The target is scavenger receptor cysteine-rich type 1 M130 from Paramuricea clavata, possibly a single domain of it: MKTIYDNERAQDSRRSPRVGQSRFAILGDSMLKQINARRIQQGMKHKIVVKTFPGAGIKEMNHYVKPTLLTAPNKLILHVGTNDLQRMTPDELLTHVQKLGESITRENGNIELVLSEIITRNDDKTLADKVNEYNKGLAQLCIERNWCLIRHNNIDVNHLNNYGLHLNKQGTSVLAKNIKQFLNRN

The starting binder is a 126-residue nanobody: QVQLVESGGGPVEAGGSLRLSCAASGRTFDILAFAWFRQAPGKEREFLSVLGWSGKLLSIADSVKGRFTMSRDPAKITVYLQMNGLKPEDTAVYYCAAMRELLTIRRLSESSFDDWGQGTQVTVSS

Folding the sequences together gives this model.
Amino acid sequence: MKTIYDNERAQDSRRSPRVGQSRFAILGDSMLKQINARRIQQGMKHKIVVKTFPGAGIKEMNHYVKPTLLTAPNKLILHVGTNDLQRMTPDELLTHVQKLGESITRENGNIELVLSEIITRNDDKTLADKVNEYNKGLAQLCIERNWCLIRHNNIDVNHLNNYGLHLNKQGTSVLAKNIKQFLNRN
Amino acid sequence: QVQLVESGGGPVEAGGSLRLSCAASGRTFDILAFAWFRQAPGKEREFLSVLGWSGKLLSIADSVKGRFTMSRDPAKITVYLQMNGLKPEDTAVYYCAAMRELLTIRRLSESSFDDWGQGTQVTVSS
Repeated sequence: MKTIYDNERAQDSRRSPRVGQSRFAILGDSMLKQINARRIQQGMKHKIVVKTFPGAGIKEMNHYVKPTLLTAPNKLILHVGTNDLQRMTPDELLTHVQKLGESITRENGNIELVLSEIITRNDDKTLADKVNEYNKGLAQLCIERNWCLIRHNNIDVNHLNNYGLHLNKQGTSVLAKNIKQFLNRN
Repeated sequence: QVQLVESGGGPVEAGGSLRLSCAASGRTFDILAFAWFRQAPGKEREFLSVLGWSGKLLSIADSVKGRFTMSRDPAKITVYLQMNGLKPEDTAVYYCAAMRELLTIRRLSESSFDDWGQGTQVTVSS
């Protein structure tokens, strides 16, 4: 199965040394707070922008994504949903994610949508179970819609701080590596 | 780590039906999706269908839509391909495949599947 995103790029004579350079945007909630765009960009010829919106859920992200869409990035990575599971079921969240993803891809055919799994948690068993259910549904949604998904199944409770929600330093490093590895694939 | 065994192939007359089975064993808790592919003599492997671990049909190829159905037995880790209205051009080796937990899910292709069965031959006579 081929994607509609392939290597057709406009040549920009104003910046000829950057022929073939892609722009990648990474948007999410506070889980991205410690992600360093320059560290991800190191060794790449692509531009990386990271934008964090503390406390954002899926409904807020629907609005927050719009300025970034106007810049027409080649890839858009969305990391959102942790804040929503306190207020809605995994199925409700998946419905909102599907609608947002469909809106983005329908209106921005050259943007490759990449969803990012939300992180496991150890502060609340019910919420941890919801995270598991959501992430499994997200994988199915991405397969169905032919959207890319960055998984974080290599992040476990040992990568969380003492409160069991936010990442510790090693967890942040693993999250950044997962994103970078995805972006480095040819 | 996941073993897949297909069965149910064989000869069948045009217009007939067959049901293929794929039994999974091993570390099946990591499976996200199952798929059926086929490969006719001298041709590249062709995607047919993908079923999510929950039993939801996620995609099916236009060439077999309306004739083939994919399902699973929730009590066993077994998936099925029900094939109706078989034609001579459906003659192929049919493969079951499993997608396990991966760091990334990219565009759906042969490379999206980690484990493969050895295949079962379906031969449709005119």

The site spans a target helix carrying Ala139, Gln140, Ile143 and Glu144, the stretch from Leu149 to Asn154, and a second helix bearing Phe182. The nanobody's CDR2 loop meets the first helix, while CDR3 reaches all three parts. Numbering runs sequentially along each chain, without an antibody scheme. Every structure and binding outcome here is a prediction, with no experiment behind it.

## Position 105

What does mutating binder isoleucine 105 to tyrosine do? The isoleucine packs against target Ala139, Leu149 and Arg151, and shares a backbone hydrogen bond with Leu149. Predicted binding is about the same, so the starting design remains the incumbent. The pose shifts and tyrosine only grazes target Asn146; the contacts don't explain the tie.

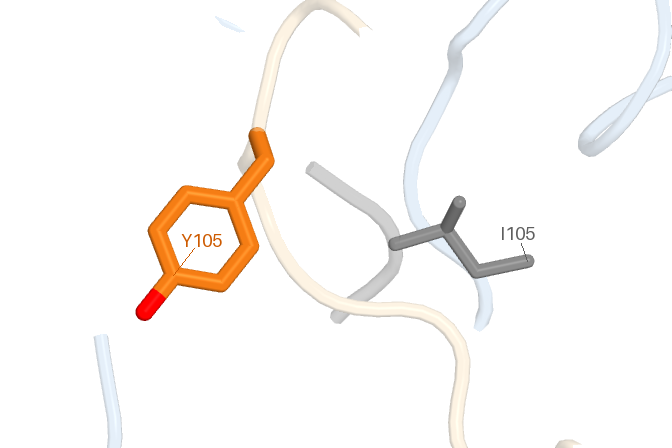
Isoleucine 105 to tyrosine, with the old binder overlaid on the new pose; close-ups show old side chains in gray, new ones in orange and target residues (none near enough here) in blue. Dashes in these pictures mark polar contacts in a single prediction; the text goes by what most predictions agree on, which may be fewer bonds.

## Positions 50, 58 and 102

How does the binder fare with valine 50 to glutamine, leucine 58 to phenylalanine and leucine 102 to arginine? Val50 has no steady contact, Leu58 rests on target Gln140, Ile143 and Glu144, and Leu102 brushes Arg151 and Asn153. The variant underperforms in silico, with no reliable pose. A rigid ring may fit the helix poorly, though any of the three could be responsible.

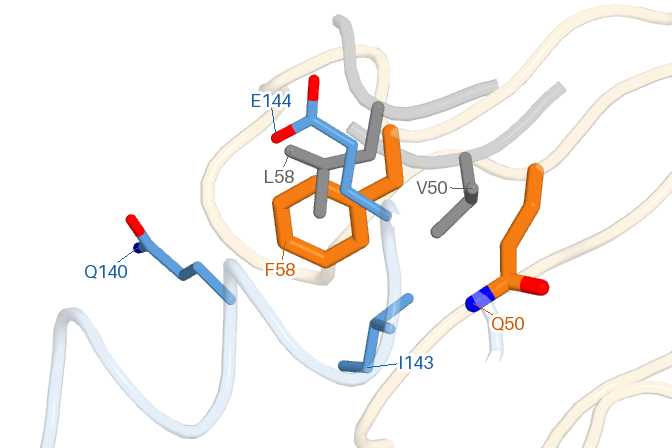
Leucine 58 to phenylalanine and valine 50 to glutamine, with target Gln140, Ile143 and Glu144.

## Positions 58 and 107

What about leucine 58 to tryptophan with arginine 107 to lysine? Leu58 lies on the helix, and Arg107 forms a salt bridge with target Glu112. The pair is predicted to impair binding, and the pose is uncertain. Lysine keeps the charge, so tryptophan's bulk is a plausible, unproven cause.

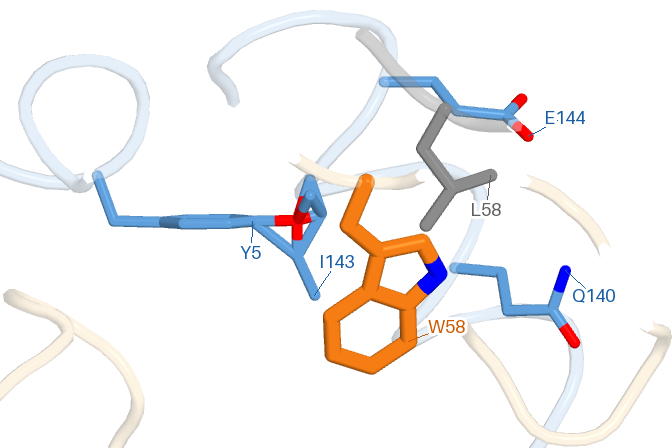
Leucine 58 to tryptophan, with target Tyr5, Gln140, Ile143 and Glu144.

## Positions 52, 58 and 106

What follows from glycine 52 to serine, leucine 58 to phenylalanine and arginine 106 to isoleucine? Gly52 skims target Gln140, Leu58 packs beside it, and Arg106 leans on the like-charged Arg185. This variant is less likely to bind, by the model, and lacks a dependable pose. Any relief from charge repulsion seems outweighed, perhaps again by a ring at 58.

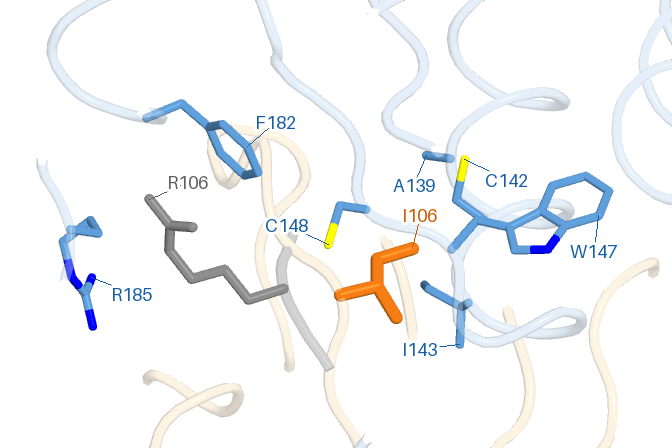
Arginine 106 to isoleucine, overlaid on the earlier pose near target Cys148, Phe182 and Arg185.

## Positions 50 and 54

Do valine 50 to glycine and serine 54 to threonine change anything? Val50 has no lasting target contact, while Ser54 hydrogen-bonds to target Gln140. A weaker binder is expected, with its placement unresolved. Glycine might loosen the strand supporting CDR2, or threonine's methyl might crowd the hydrogen bond.

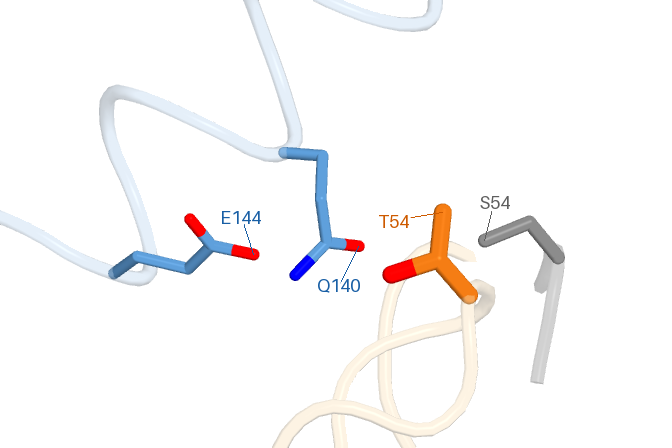
Serine 54 to threonine, with target Gln140 and Glu144.

## Positions 50 and 53

What happens with valine 50 to leucine and tryptophan 53 to methionine? Val50 makes no steady contact, and Trp53 lightly touches target Lys136 and Gln140. The variant underperforms in silico and finds no convincing pose. Such sparse contacts explain little, though both residues may help shape CDR2.

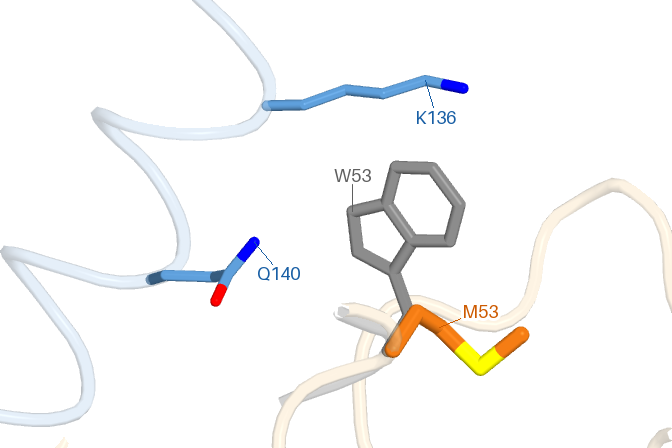
Tryptophan 53 to methionine, overlaid on the earlier pose beside target Lys136 and Gln140.

## Position 104

How does threonine 104 to isoleucine play out? The threonine packs against target Phe182. This mutation is predicted to improve binding, and the variant becomes the incumbent. Isoleucine keeps that contact, and binder Ser54 gains a hydrogen bond to Gln140 involving the backbone. Replacing a hydroxyl with hydrocarbon probably suits the greasy aromatic ring.

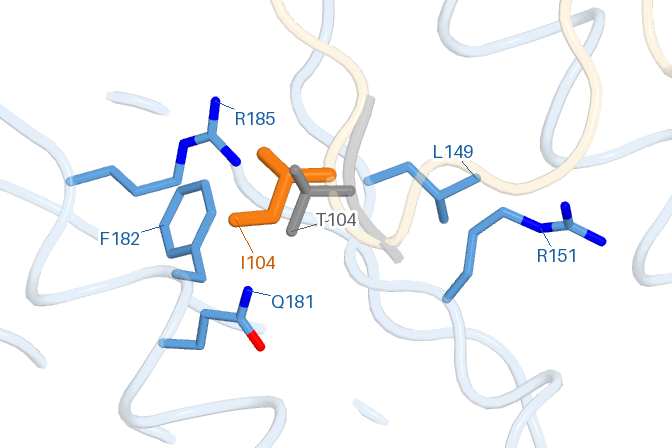
Threonine 104 to isoleucine, with target Leu149, Phe182 and Arg185.

## Positions 32, 58 and 105

Where do leucine 32 to tyrosine, leucine 58 to lysine and isoleucine 105 to valine lead? Leu32 touches target Arg151, Leu58 touches Gln140 and Ile143, and Ile105 sits against Ala139, Ile143 and Leu149. The result is far less likely to bind, by the model, and has no trustworthy pose. Adding bulk, introducing charge and trimming a side chain may together disrupt the nonpolar packing.

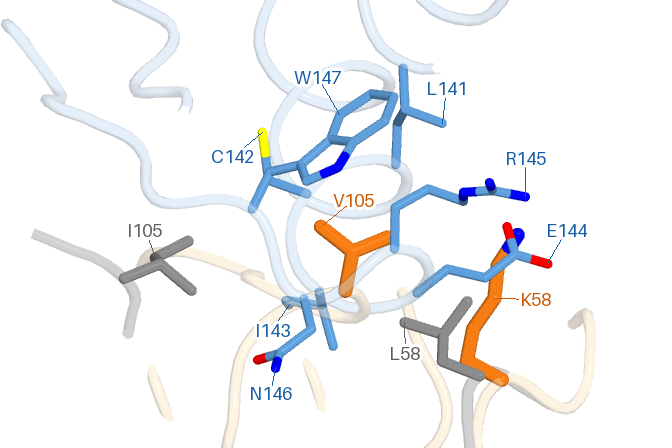
Isoleucine 105 to valine and leucine 58 to lysine, overlaid on the earlier pose near target Ile143 and Glu144.

## Positions 53 and 107

What comes of tryptophan 53 to tyrosine with arginine 107 to aspartate? In the incumbent, Trp53 has a backbone hydrogen bond with target Gln140, and Arg107 now only grazes Asn146. The variant outperforms in silico and takes over. Tyr53 keeps the bond, Asp107 has no steady partner, and binder Arg106 gains packing on target Cys148. Removing a neighboring positive charge may help Arg106 settle, but neither mutation is tested alone.

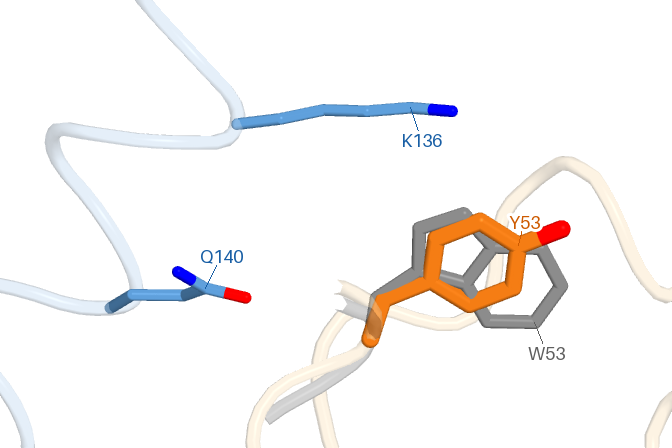
Tryptophan 53 to tyrosine, with target Lys136 and Gln140.

## Positions 32 and 103

What is the effect of leucine 32 to tryptophan and leucine 103 to asparagine? Leu32 packs on target Ala139 and Arg151; Leu103 pairs backbones with Arg151 and rests on Asn154. Binding is predicted to be greatly impaired, and no clear pose emerges. Tryptophan may be too large at 32, or asparagine too short to maintain the packing at 103.

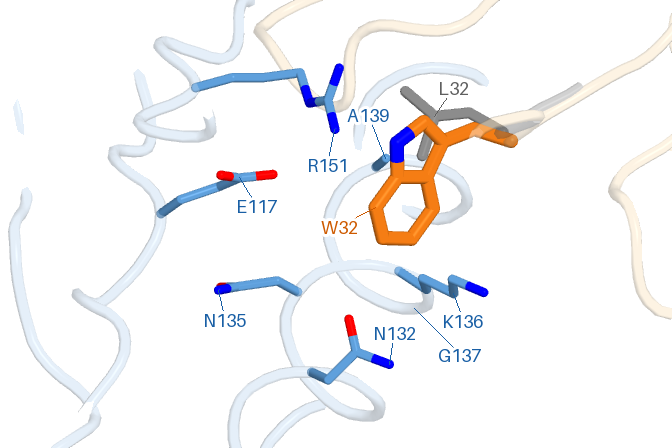
Leucine 32 to tryptophan, overlaid on the earlier pose near target Lys136, Ala139 and Arg151.

## Positions 103 and 109

How about leucine 103 to arginine with serine 109 to threonine? Leu103 contacts target Arg151 and Asn154, while Ser109 has no regular partner. This is expected to be a stronger binder, and both mutations are kept. Arg103 preserves the backbone bond and Asn154 contact while adding packing on Arg151; Thr109 stays unengaged. Arginine's long chain may suit this polar surface, though threonine could contribute indirectly.

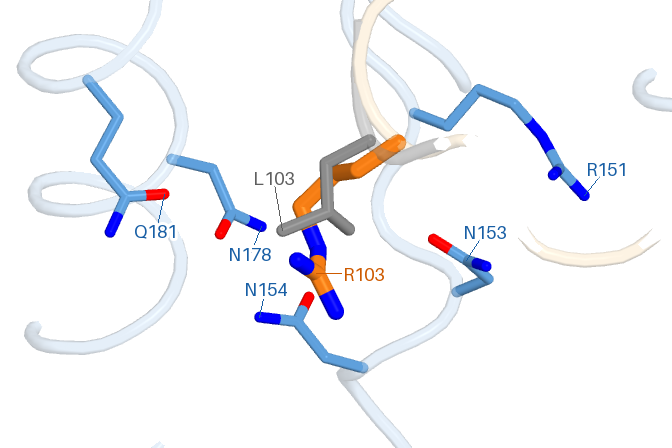
Leucine 103 to arginine, with target Arg151, Asn153 and Asn154.

## Positions 56, 101 and 106

What do lysine 56 to histidine, glutamate 101 to tyrosine and arginine 106 to isoleucine bring? Lys56 forms a salt bridge with target Glu144, and Glu101 a backbone hydrogen bond with Asn153. Arg106 packs on Cys148 and Phe182 and bonds to the latter's backbone. The variant underperforms badly in silico, leaving its pose in doubt. Mostly neutral histidine probably loses the salt bridge, and isoleucine's side chain cannot donate a hydrogen bond.

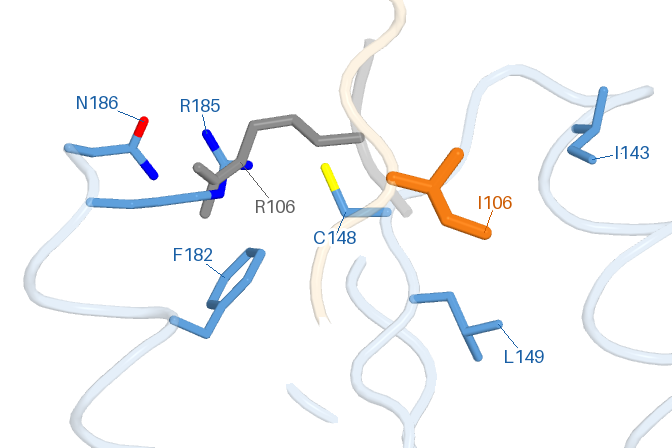
Arginine 106 to isoleucine, with target Cys148, Phe182 and Arg185.

## Positions 101, 105 and 106

And glutamate 101 to aspartate, isoleucine 105 to tyrosine and arginine 106 to valine? These residues respectively meet target Asn153, the patch around Leu149, and Cys148 with Phe182. A much weaker binder is expected, with no settled pose. Tyrosine alone shifted the pose earlier, so combining it with the loss of Arg106 may unseat CDR3.

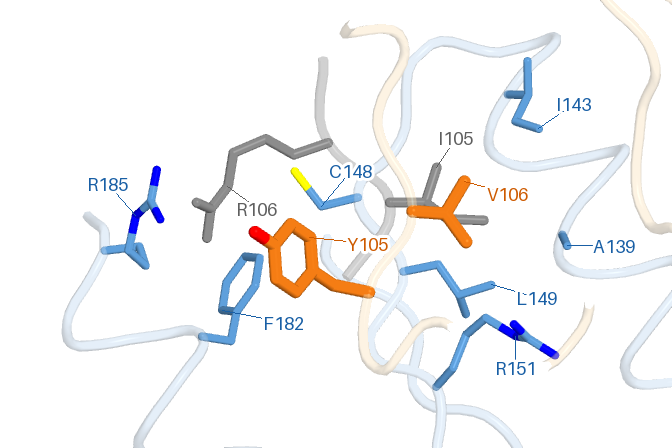
Arginine 106 to valine and isoleucine 105 to tyrosine, overlaid on the earlier pose near target Ile143, Leu149 and Phe182.

## Positions 53 and 102

What results from tyrosine 53 to tryptophan with leucine 102 to threonine? Tyr53 packs on target Lys136 and Gln140, and Leu102 has a backbone hydrogen bond with Arg151. The model makes binding far less likely. Both replacements make only glancing contact, and binder Phe29 and Leu32 lose hold of Lys136. The larger ring may sit poorly, or branched threonine may distort the loop.

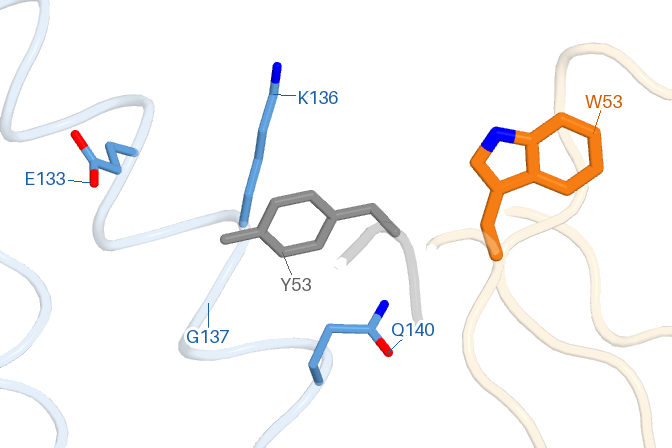
Tyrosine 53 to tryptophan, with target Lys136 and Gln140.

## Positions 34, 101 and 102

How do phenylalanine 34 to tryptophan, glutamate 101 to asparagine and leucine 102 to alanine fare? Phe34 has no steady target contact; the others make backbone hydrogen bonds with target Asn153 and Arg151, respectively. The trio is predicted to improve binding and gives a new incumbent. Both bonds survive, Trp34 stays off the target, and binder Leu108 gains packing on Ile143. The Lys136 contacts of Phe29 and Leu32 vanish here too, suggesting they are dispensable and that backbone bonding matters more than side-chain size at 102.

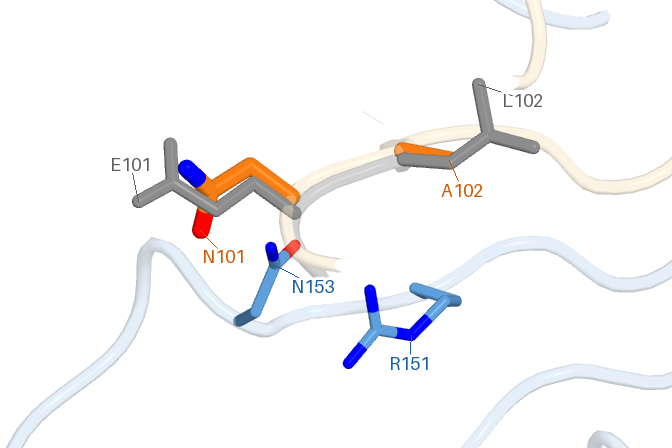
Leucine 102 to alanine and glutamate 101 to asparagine, with target Arg151 and Asn153.

## Positions 54, 99 and 112

What happens with serine 54 to asparagine, methionine 99 to leucine and serine 112 to aspartate? Ser54 hydrogen-bonds to target Gln140, Met99 packs on Ile143, and Ser112 has no steady contact. The variant outperforms in silico and replaces the incumbent. Asn54 keeps the bonds, Leu99 only brushes Ile143, and Asp112 remains free. Elsewhere, binder Phe29 regains Lys136, Leu32 packs on Ala139 and framework Phe47 meets Ile4, suggesting better overall seating that no single mutation can claim.

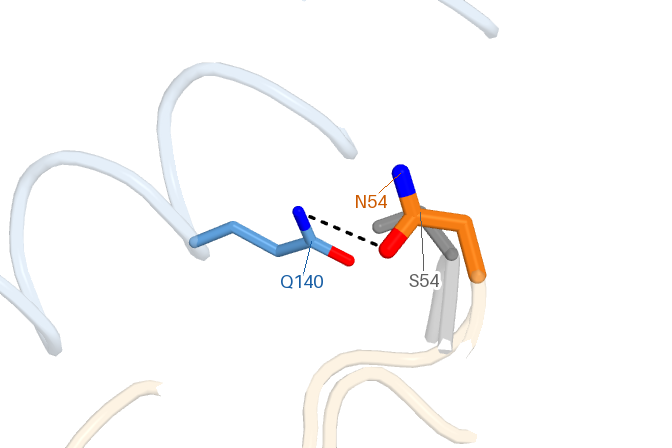
Serine 54 to asparagine beside target Gln140, with the old binder overlaid on the new pose.

## The resulting design

That variant is the overall best, with a confidently modelled interface and much better predicted binding than the start: QVQLVESGGGPVEAGGSLRLSCAASGRTFDILAWAWFRQAPGKEREFLSVLGYNGKLLSIADSVKGRFTMSRDPAKITVYLQMNGLKPEDTAVYYCAALRNARIIRDLTESDFDDWGQGTQVTVSS

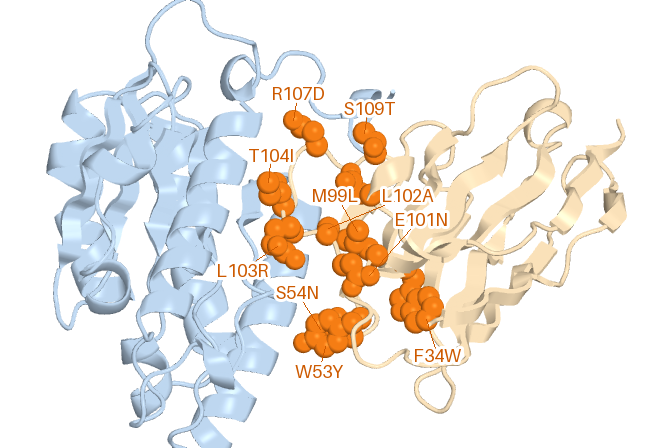
The final complex, with the target pale blue, the binder pale orange and mutated side chains as orange spheres.

## What the target wants

The predictions favor aliphatic side chains on the target's nonpolar patches: binder Ile104 on Phe182, Ile105 against Ala139, Ile143 and Leu149, Leu58 and Leu108 on Ile143, and Leu32 on Ala139. Only Ile104's advantage is shown by a lone mutation.

They also favor CDR3 backbone bonds to target Leu149 and Arg151, with small Ala102 and long, polar Arg103. In CDR2, Tyr53 and Asn54 hydrogen-bond to target Gln140, and positive Lys56 pairs with Glu144. In the final model, binder Arg106 and Asp107 form salt bridges with target Glu112 and Arg15 respectively, while binder residues 108 to 111 lie along the target's N-terminus.

The predictions lean against aromatics at 32 or 58, lysine at 58, replacing Val50, and branched hydrophobes at 106. Those mutations all came with others, so each warning is tentative.